The starting design was a 72-residue helical minibinder, modelled with its second helix lying across the target and its first and third helices touching on either side. The target was a chemotaxis phosphatase CheX-like domain-containing protein from an unclassified Candidatus Margulisiibacteriota bacterium, and the sequence used may be just one domain of it. Every structure and every effect on binding described here was predicted by computation, not measured.

Target sequence: MEESYLGQFDKIHSLISEAAAGVIDQVLQSTTEPVFDQIDFQSEIMVRIDFRSKFAGKFWFIFDKPFCYEIATGFSGMSREELDDDMLLDTVKEICNMMSSSILLKFDSKGNFKATVPEVFTGDQVLDQVFQLPDTAHYFCFKVGDKVFKIILFLTY

Starting binder: MSDEDLQQVIKVLRRYPDEPSPVALLIYIAIINGDLEELKELYEDWKKLDEVSEEFKEEMLEALEEIIEENE

In silico complex, binder last:
């Protein structure tokens, strides 16, 4: 009984991981795997994307800053020296937009979701967002090599 | 499966907004994709849940039974 519940949570985790993995593979040529244990890392950059169809929801993507640079250089082809803060954050927002779109297609293969422009939060703004996270949000952790990131999903029916 | 089937499930979920369940998302996905066999498996999984209130459990089972019966 508890195994059945945990198995279905694993199915959702793997489905989200598969969608996110496609984007990460395109950008970094790296494998993304779900992680079910708690992993400590600094939540330095957070991106929020809201979506709506027959129900609504919110994604939060959480990264440390070094991983964001790895993603941004991989996506843009720019060196770290060429990236200013605005370019870094804009690239991270675009990657999260790609991930959320890929995830939403797994939820509804017809693609009948509308999503907001991604919002990015840094520094103390991340703490403000964490304070506002609903108690009923679902947390998904992922590993890319020795790097980790989180996706948080909240659904409103 | 129809929009009416989906609305039946959504109505139950709206009555219990403080009781999260990832199985509810899977149920939604199965209905959207018209996957009756997956929905039947999720019905059995829902029966076994002990993380939701008995009221929520019973209302969802009733909705799923009706949806499954209408789509067999």
């Amino acid at each position: 009984m508890e195994e059945s519940y945990l198995g279905q949570f694993d199915k959702i985790h793997s489905l989200i991981s598969e969608a996110a993995a496609g984007v990460i593979d395109q950008v970094l040529q790296s494998t993304t795997e779900p992680v079910f244990d708690q992993i400590d890392f600094q939540s330095e950059i957070m991106v929020r994307i809201d979506f709506r169809s027959k129900f609504a929801g919110k994604f939060w993507f959480i990264f440390d800053k070094p991983f964001c640079y790895e993603i941004a250089t991989g996506f843009s082809g720019m060196s770290r020296e060429e990236l200013d803060d605005d370019m870094l954050l804009d690239t991270v927002k675009e990657i999260c937009n790609m991930m959320s779109s890929s995830i939403l297609l797994k939820f509804d293969s017809k693609g009948n979701f509308k999503a907001t422009v991604p919002e990015v939060f840094t520094g103390d703004q991340v703490l403000d967002q964490v304070f506002q996270l609903p108690d009923t949000a679902h947390y998904f952790c992922f590993k890319v090599g020795d790097k980790v990131f989180k996706i948080i999903l909240f659904l409103t029916y | 499966m129809s929009d009416e089937d989906l609305q039946q499930v959504i109505k139950v979920l709206r009555r219990y907004p403080d009781e999260p369940s990832p199985v509810a998302l899977l149920i939604y996905i199965a209905i959207i994709n018209g996957d009756l066999e997956e929905l039947k498996e999720l019905y059995e999984d829902w029966k076994k849940l002990d993380e939701v209130s008995e009221e929520f459990k019973e209302e969802m089972l009733e909705a799923l039974e009706e949806i499954i019966e209408e789509n067999e």

From the binder's second helix, Pro22, Val23, Leu25, Leu26, Tyr28, Ile29 and Ile32 covered a largely nonpolar stretch of the target that included Phe9, Ile12, Phe55, Phe107 and Leu155. From the first helix, Asp3 and Leu6 met target Lys54, while Ile10, Leu13 and Arg14 gathered around target Tyr157. The third helix and the loop after it reached target Tyr5, Gln8 and Lys11. Each mutation below was made in the binder, on the running best at the time.

## Trial 1: position 21

Mutating serine 21 to glutamine gave a design that scored far above the start. Ser21, at the beginning of the second helix, had only grazed target Tyr5 and His138. Gln21 lay against target Thr136 and Tyr157, with a backbone-to-backbone hydrogen bond to the former and another hydrogen bond involving backbone to the latter.

The pose shifted too, bringing binder Pro22 onto target Leu153 and binder Pro20 and Val23 onto Phe9, while the salt bridge from binder Glu38 to target Lys11 was lost. The gain may therefore reflect a reseated helix as much as the longer side chain. Gln21 was carried forward.

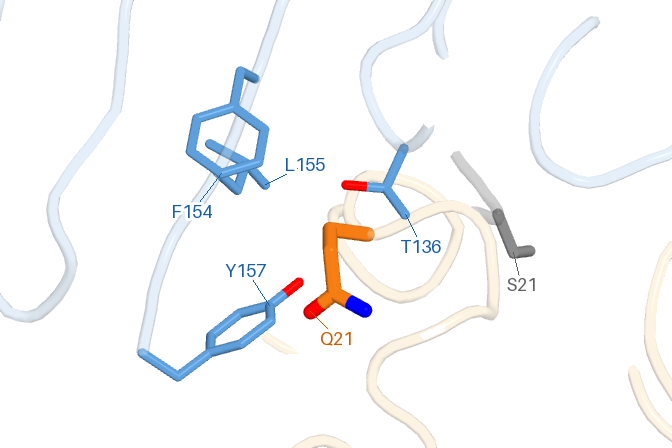
Serine 21 to glutamine near target Thr136 and Tyr157, with the old binder laid onto the new pose; the old side chain is gray, the new one orange and the target's residues blue. Only one of the repeated predictions is pictured each time, with dashes for its possible hydrogen bonds; a bond that most other predictions lack is treated as absent in the text.

## Trial 2: positions 19 and 21

Changing glutamate 19 to arginine and glutamine 21 to glutamate was predicted to weaken binding sharply, and no reliable pose emerged. Binder Glu19, in a loop, had hardly reached target Thr136, whereas Gln21 had been closely engaged. A negative charge at position 21 could be costly against the target's backbone, but the two mutations were never separated. Both were dropped.

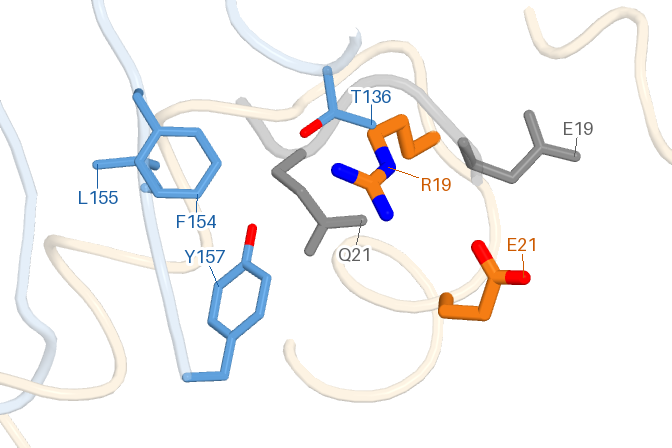
Glutamate 19 to arginine and glutamine 21 to glutamate, laid onto the earlier pose near target Thr136 and Tyr157.

## Trial 3: position 23

Valine 23 to proline ranked worse than the running best. Val23 had rested on target Phe9, but Pro23 met Tyr5 instead. The pose moved, and binder Gln21 lost its packing on target Thr136 and its backbone hydrogen bond with Tyr157. Proline's rigid ring may have altered how the start of the helix sat. Valine stayed.

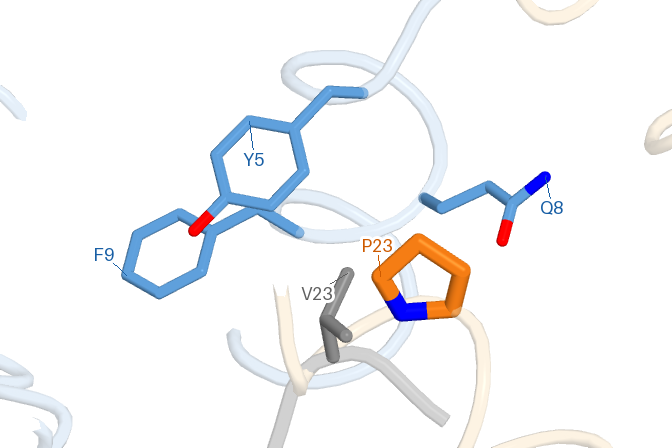
Valine 23 to proline beside target Tyr5, Gln8 and Phe9.

## Trial 4: position 23

With valine 23 mutated to leucine, the design underperformed badly in silico. It could not be placed on the target with confidence, so there were no new contacts to compare with valine's on target Phe9. Leucine is also nonpolar but reaches farther, and perhaps did not fit with these neighbors. The running best was unchanged.

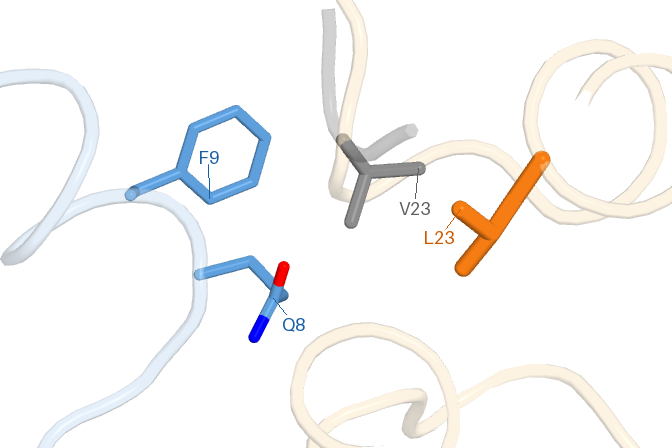
Valine 23 to leucine, laid onto the earlier pose beside target Gln8 and Phe9.

## Trial 5: positions 26 and 42

Leucine 26 to alanine, together with leucine 42 to methionine, made a far poorer predicted binder, with no dependable pose. Binder Leu26 had covered target Lys11 and Ile12, while Leu42, in the third helix, had only brushed Gln8. Trimming a central leucine to a methyl group is the likelier cause, although methionine could also have disturbed the binder's own packing. Neither was kept.

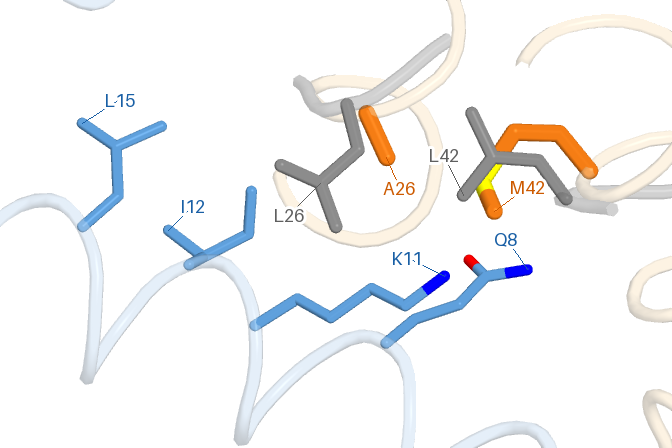
Leucine 26 to alanine and leucine 42 to methionine near target Gln8, Lys11, Ile12 and Leu15.

## Trial 6: position 22

Proline 22 to serine scored far below the running best and left the pose uncertain. Pro22 had sat on Leu153 and Leu155 in a target strand. A small hydroxyl-bearing side chain offers little to such a greasy surface, which probably explains the loss. Proline was retained.

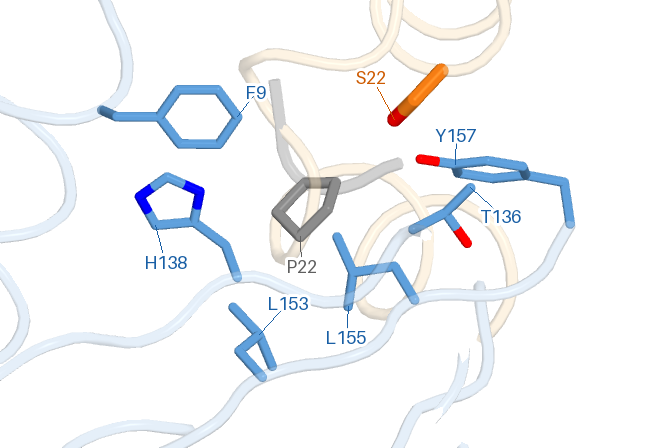
Proline 22 to serine, laid onto the earlier pose near target His138, Leu153 and Leu155.

## Trial 7: positions 22 and 50

Mutating proline 22 to isoleucine and aspartate 50 to glutamate left the ranking about level. Ile22 kept proline's contact with target Leu153 and traded Leu155 for Ile12 and His138. Meanwhile, binder Gln21 lost its packing on target Thr136 and its backbone hydrogen bond with Tyr157, so gains and losses may have cancelled. Loop position 50 held no lasting contact with either side chain. The pair was not adopted.

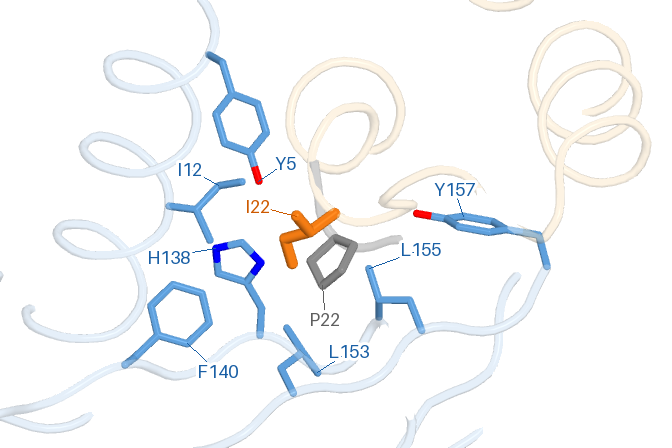
Proline 22 to isoleucine among target Ile12, His138, Phe140, Leu153 and Leu155.

## Trial 8: position 28

Tyrosine 28 to methionine outperformed the running best in silico. Both side chains packed on target Phe55 and Tyr157, so the differences lay elsewhere. Binder Ile32 reached target Phe113, and binder Asn33 formed hydrogen bonds to the backbone of Phe107 and Ser109, although binder Arg14, Gln21 and Trp46 each gave up a hydrogen bond. A slim, flexible methionine may have fitted against the aromatic rings more easily and let the far end of the helix settle. Met28 joined Gln21 in the running best.

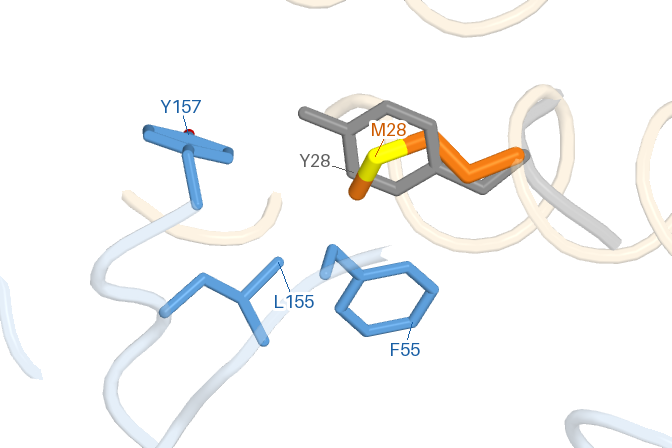
Tyrosine 28 to methionine beside target Phe55, Leu155 and Tyr157.

## Trial 9: position 17

Proline 17 to threonine was predicted to weaken binding. Either residue, in the loop before the second helix, made only glancing contact with target Thr136. Yet binder Pro20 and Val23 came off target Phe9, and binder Ile32 left Phe113. The effect was presumably indirect, with proline helping to hold the loop in shape. The mutation was discarded.

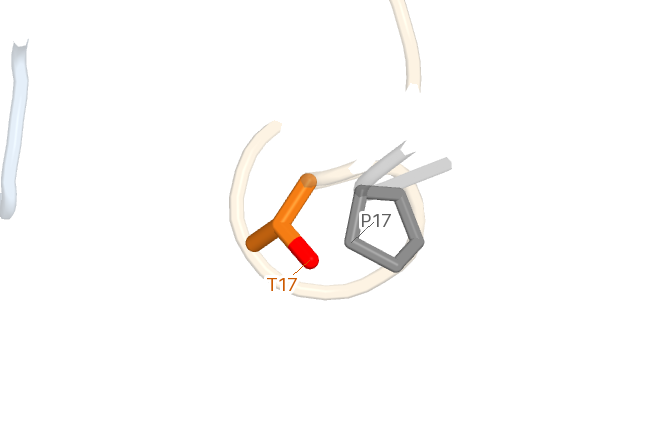
Proline 17 to threonine, with no target residue close enough to be drawn.

## Trial 10: positions 22 and 23

Combining proline 22 to isoleucine with valine 23 to leucine produced a better predicted binder. Pro22 had by now been touching target Phe9, His138, Leu153 and Leu155. Ile22 left Phe9, kept the others and added Ile12 and Phe140, apparently filling the hydrophobic pocket between the target's helix and strands more fully. Leu23 packed on Phe9, as valine had.

Leu23 alone had fared very badly in trial 4, and Ile22 with Glu50 had made no difference in trial 7. The two neighbors may have accommodated each other, but Met28 had also arrived since then, so the cause cannot be pinned down. Both mutations were carried forward.

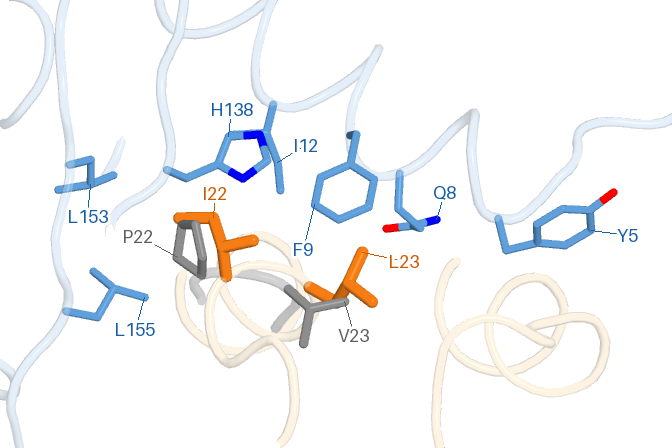
Proline 22 to isoleucine and valine 23 to leucine near target Phe9, Ile12, His138, Leu153 and Leu155.

## Trial 11: position 50

Aspartate 50 to phenylalanine scored about the same as the running best. Asp50 had skimmed target Tyr5, and Phe50 merely skimmed Ser4. Binder Leu25 and Ile32 lost contact with target Leu155 and Phe113, respectively, at no evident cost. The ring seemed to find nowhere to bury itself at this edge, and aspartate remained.

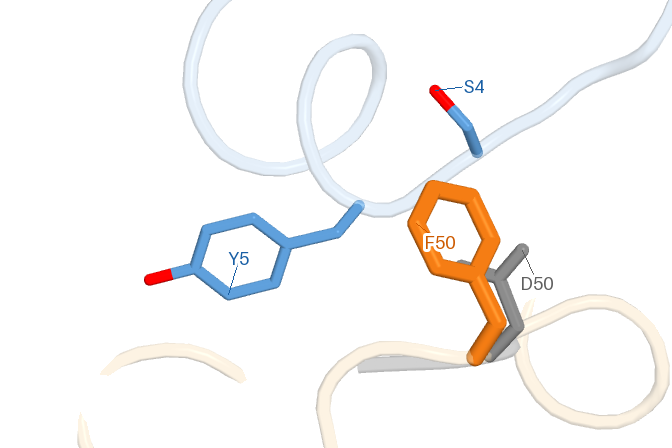
Aspartate 50 to phenylalanine near target Ser4 and Tyr5.

## Trial 12: position 22

The design with isoleucine 22 mutated to serine ranked worse. Ser22 held on to target His138 but no longer reached Ile12, Phe140, Leu153 or Leu155, and binder Leu49 and Glu51 came away from target Tyr5. As in trial 6, serine looked too small and polar for this site, though the drop was less severe. Ile22 stayed.

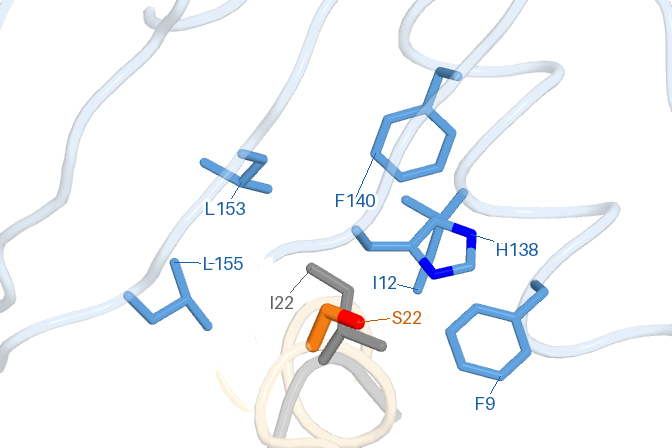
Isoleucine 22 to serine among target Ile12, His138, Phe140, Leu153 and Leu155.

## Trial 13: positions 13 and 50

Leucine 13 to valine plus aspartate 50 to glutamate had little predicted effect on binding. In the first helix, Val13 packed on target Tyr157 just as leucine had, while Glu50 lost aspartate's faint touch on Tyr5. Binder Gln21 exchanged its hydrogen bond to Tyr157 for one involving backbone. With so little altered, the running best stood.

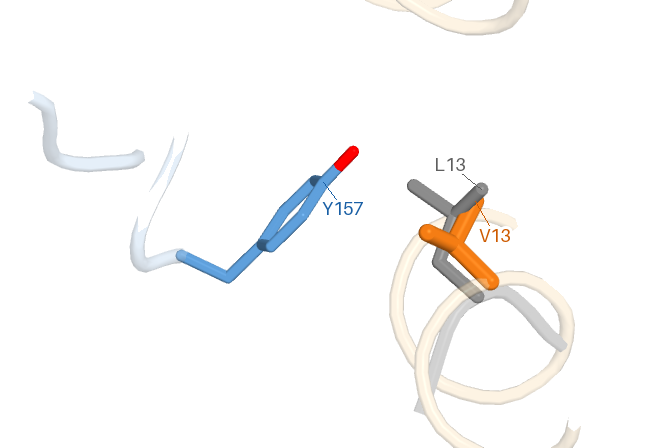
Leucine 13 to valine beside target Tyr157.

## Trial 14: positions 25 and 29

Mutating leucine 25 to isoleucine and isoleucine 29 to asparagine sent the design far below the running best. Leu25 had spanned target Ile12, Phe55, Phe107 and Leu155, whereas Ile25, which branches closer to the backbone, reached only the last two. Asn29 replaced isoleucine's packing on target Phe107 with hydrogen bonds to the backbone of Lys106 and Phe107. Binder Ile32 also slipped off target Lys54 and Phe113.

The new hydrogen bonds apparently could not make up for the lost nonpolar packing, though each mutation's share is unknown. Both were rejected.

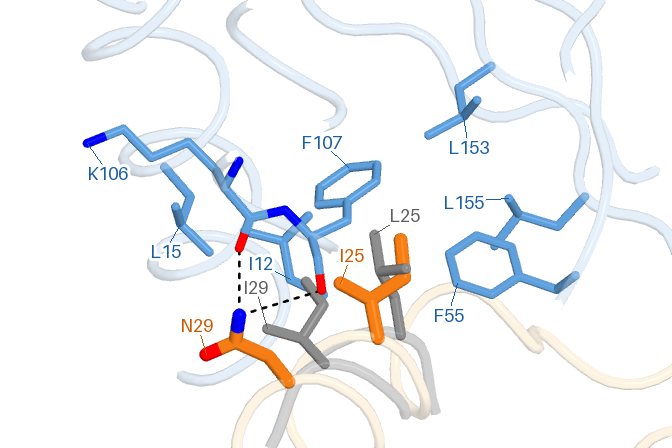
Leucine 25 to isoleucine and isoleucine 29 to asparagine near target Ile12, Phe55, Lys106, Phe107 and Leu155.

## Trial 15: position 22

Isoleucine 22 to tyrosine underperformed in silico. Tyr22 hydrogen-bonded to target Tyr5 and His138 and lay against Phe9, Ile12 and His138, but abandoned Phe140, Leu153 and Leu155. Binder Leu25, Ile32 and Asn33 also lost contacts farther along the helix. The ring was probably too bulky to sit where isoleucine had, so Ile22 was kept.

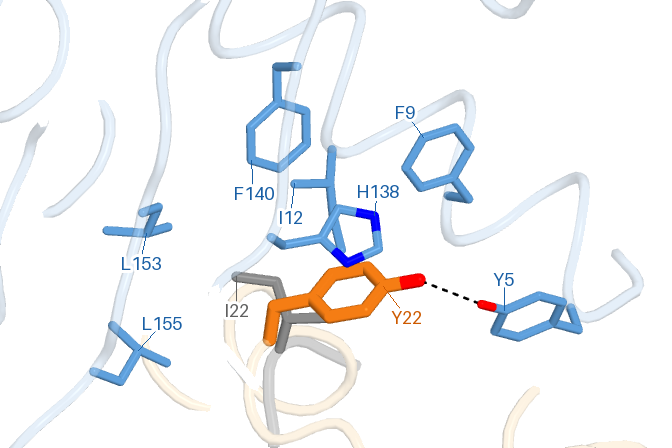
Isoleucine 22 to tyrosine among target Tyr5, Phe9, Ile12, His138 and Leu153.

## Trial 16: position 51

Glutamate 51 to aspartate ranked neither better nor worse to any clear degree. Glu51, in a binder loop, had leaned on target Tyr5, while the shorter Asp51 only grazed Phe9. That peripheral packing seemed to matter little. Glutamate was left in place.

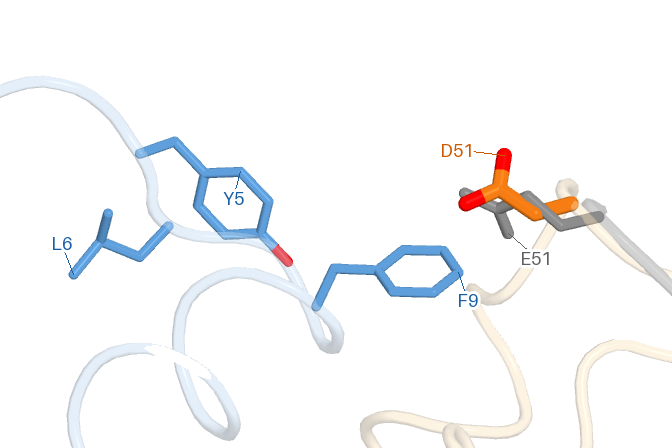
Glutamate 51 to aspartate near target Tyr5, Leu6 and Phe9.

## Trial 17: position 13

On its own, leucine 13 to valine scored roughly level with the running best. Valine again preserved the packing on target Tyr157, binder Gln21 made the same hydrogen-bond exchange as in trial 13, and binder Ile32 lost target Phe113. A smaller aliphatic side chain appeared adequate but offered no advantage, and it was not carried forward.

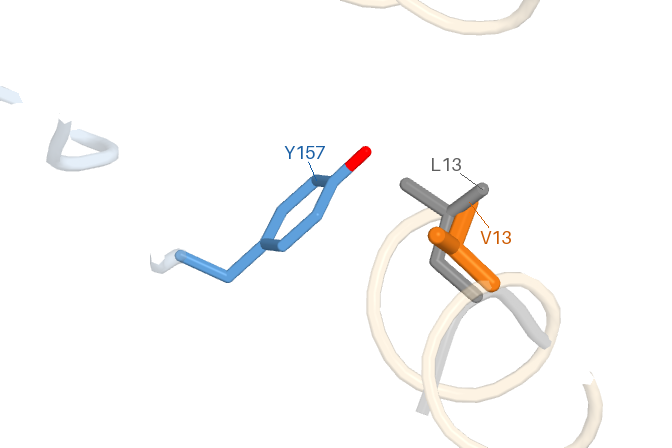
Leucine 13 to valine, made alone, next to target Tyr157.

## Trial 18: positions 6 and 13

Leucine 6 to glutamine with leucine 13 to lysine ranked far worse. The leucines had packed on target Lys54 and Tyr157, respectively. The binder now took a different pose, in which Gln6 had no persistent partner and Lys13 only brushed target Gln38 and Tyr139. Making both first-helix positions polar may have undermined their contacts, the binder's own packing, or both. Neither mutation was kept.

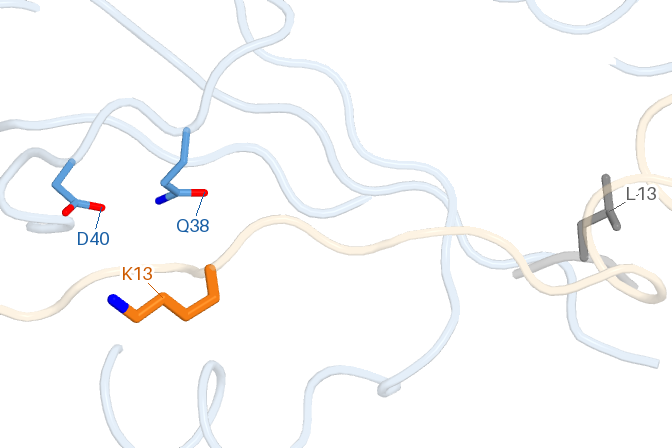
Leucine 13 to lysine near target Gln38 and Asp40, with the old binder laid onto the new pose.

## Trial 19: position 6

Leucine 6 to glutamine alone was predicted to weaken binding greatly. Gln6 scarcely reached target Lys54, where leucine had packed, and binder Ile22 lost target Leu153. This mutation could thus account for much of the drop in trial 18, leaving the effect of Lys13 unresolved. The modest contact changes did not explain so large a loss, and Leu6 may also have supported the binder's fold. Leucine was retained.

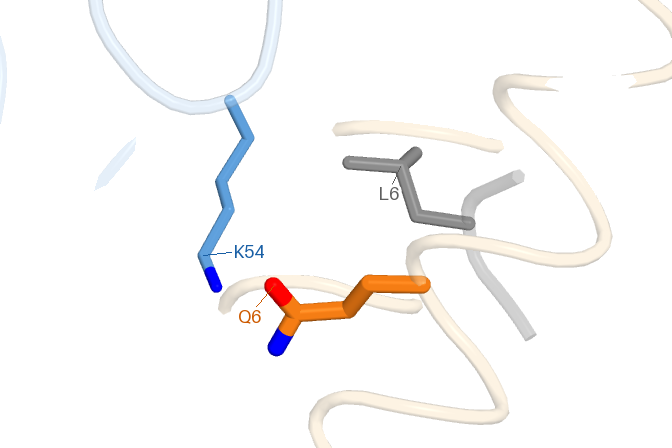
Leucine 6 to glutamine beside target Lys54.

## The final design and what the predictions favor

The best design overall came from trial 10 and carried serine 21 to glutamine, proline 22 to isoleucine, valine 23 to leucine and tyrosine 28 to methionine. It ranked far better than the start, and its interface was predicted with confidence.

Final binder: MSDEDLQQVIKVLRRYPDEPQILALLIMIAIINGDLEELKELYEDWKKLDEVSEEFKEEMLEALEEIIEENE

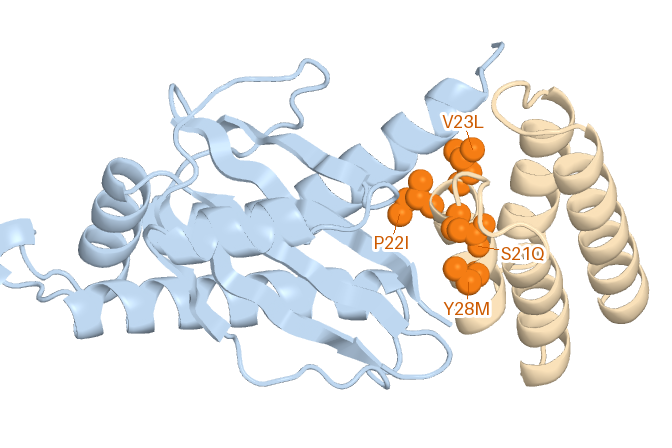
The whole final complex, with the target pale blue, the binder pale orange and the side chains that differ from the start as orange spheres.

The predictions favored a binder whose second helix presented well-fitted nonpolar side chains. Position 22 did best as a mid-sized aliphatic residue against target Ile12, His138, Phe140, Leu153 and Leu155. Leu23 on target Phe9 was favorable only in a design that also had Ile22 and Met28. Binder Leu25, Leu26 and Ile29 covered the patch around target Ile12 and Phe107, and looked worth preserving, although they were only mutated in pairs. At position 28, flexible methionine was preferred to tyrosine against target Phe55 and Tyr157.

Around that core, the predictions favored glutamine at binder position 21 beside target Tyr157, leucine at 6 against Lys54, and proline at 17 in the loop. Position 13 accepted leucine or valine, and positions 50 and 51 were indifferent to the changes tried. Binder Asp3, Asn33 and Asp45 supplied polar contacts at the rim but were never varied.

The changes to avoid, by these predictions, were serine or tyrosine at binder position 22, proline at 23, threonine at 17 and glutamine at 6, along with the pairs that put a charge at 21, shrank 26 or made 29 polar. Above all, they argued against trading snug nonpolar packing in the center of this site for new hydrogen bonds.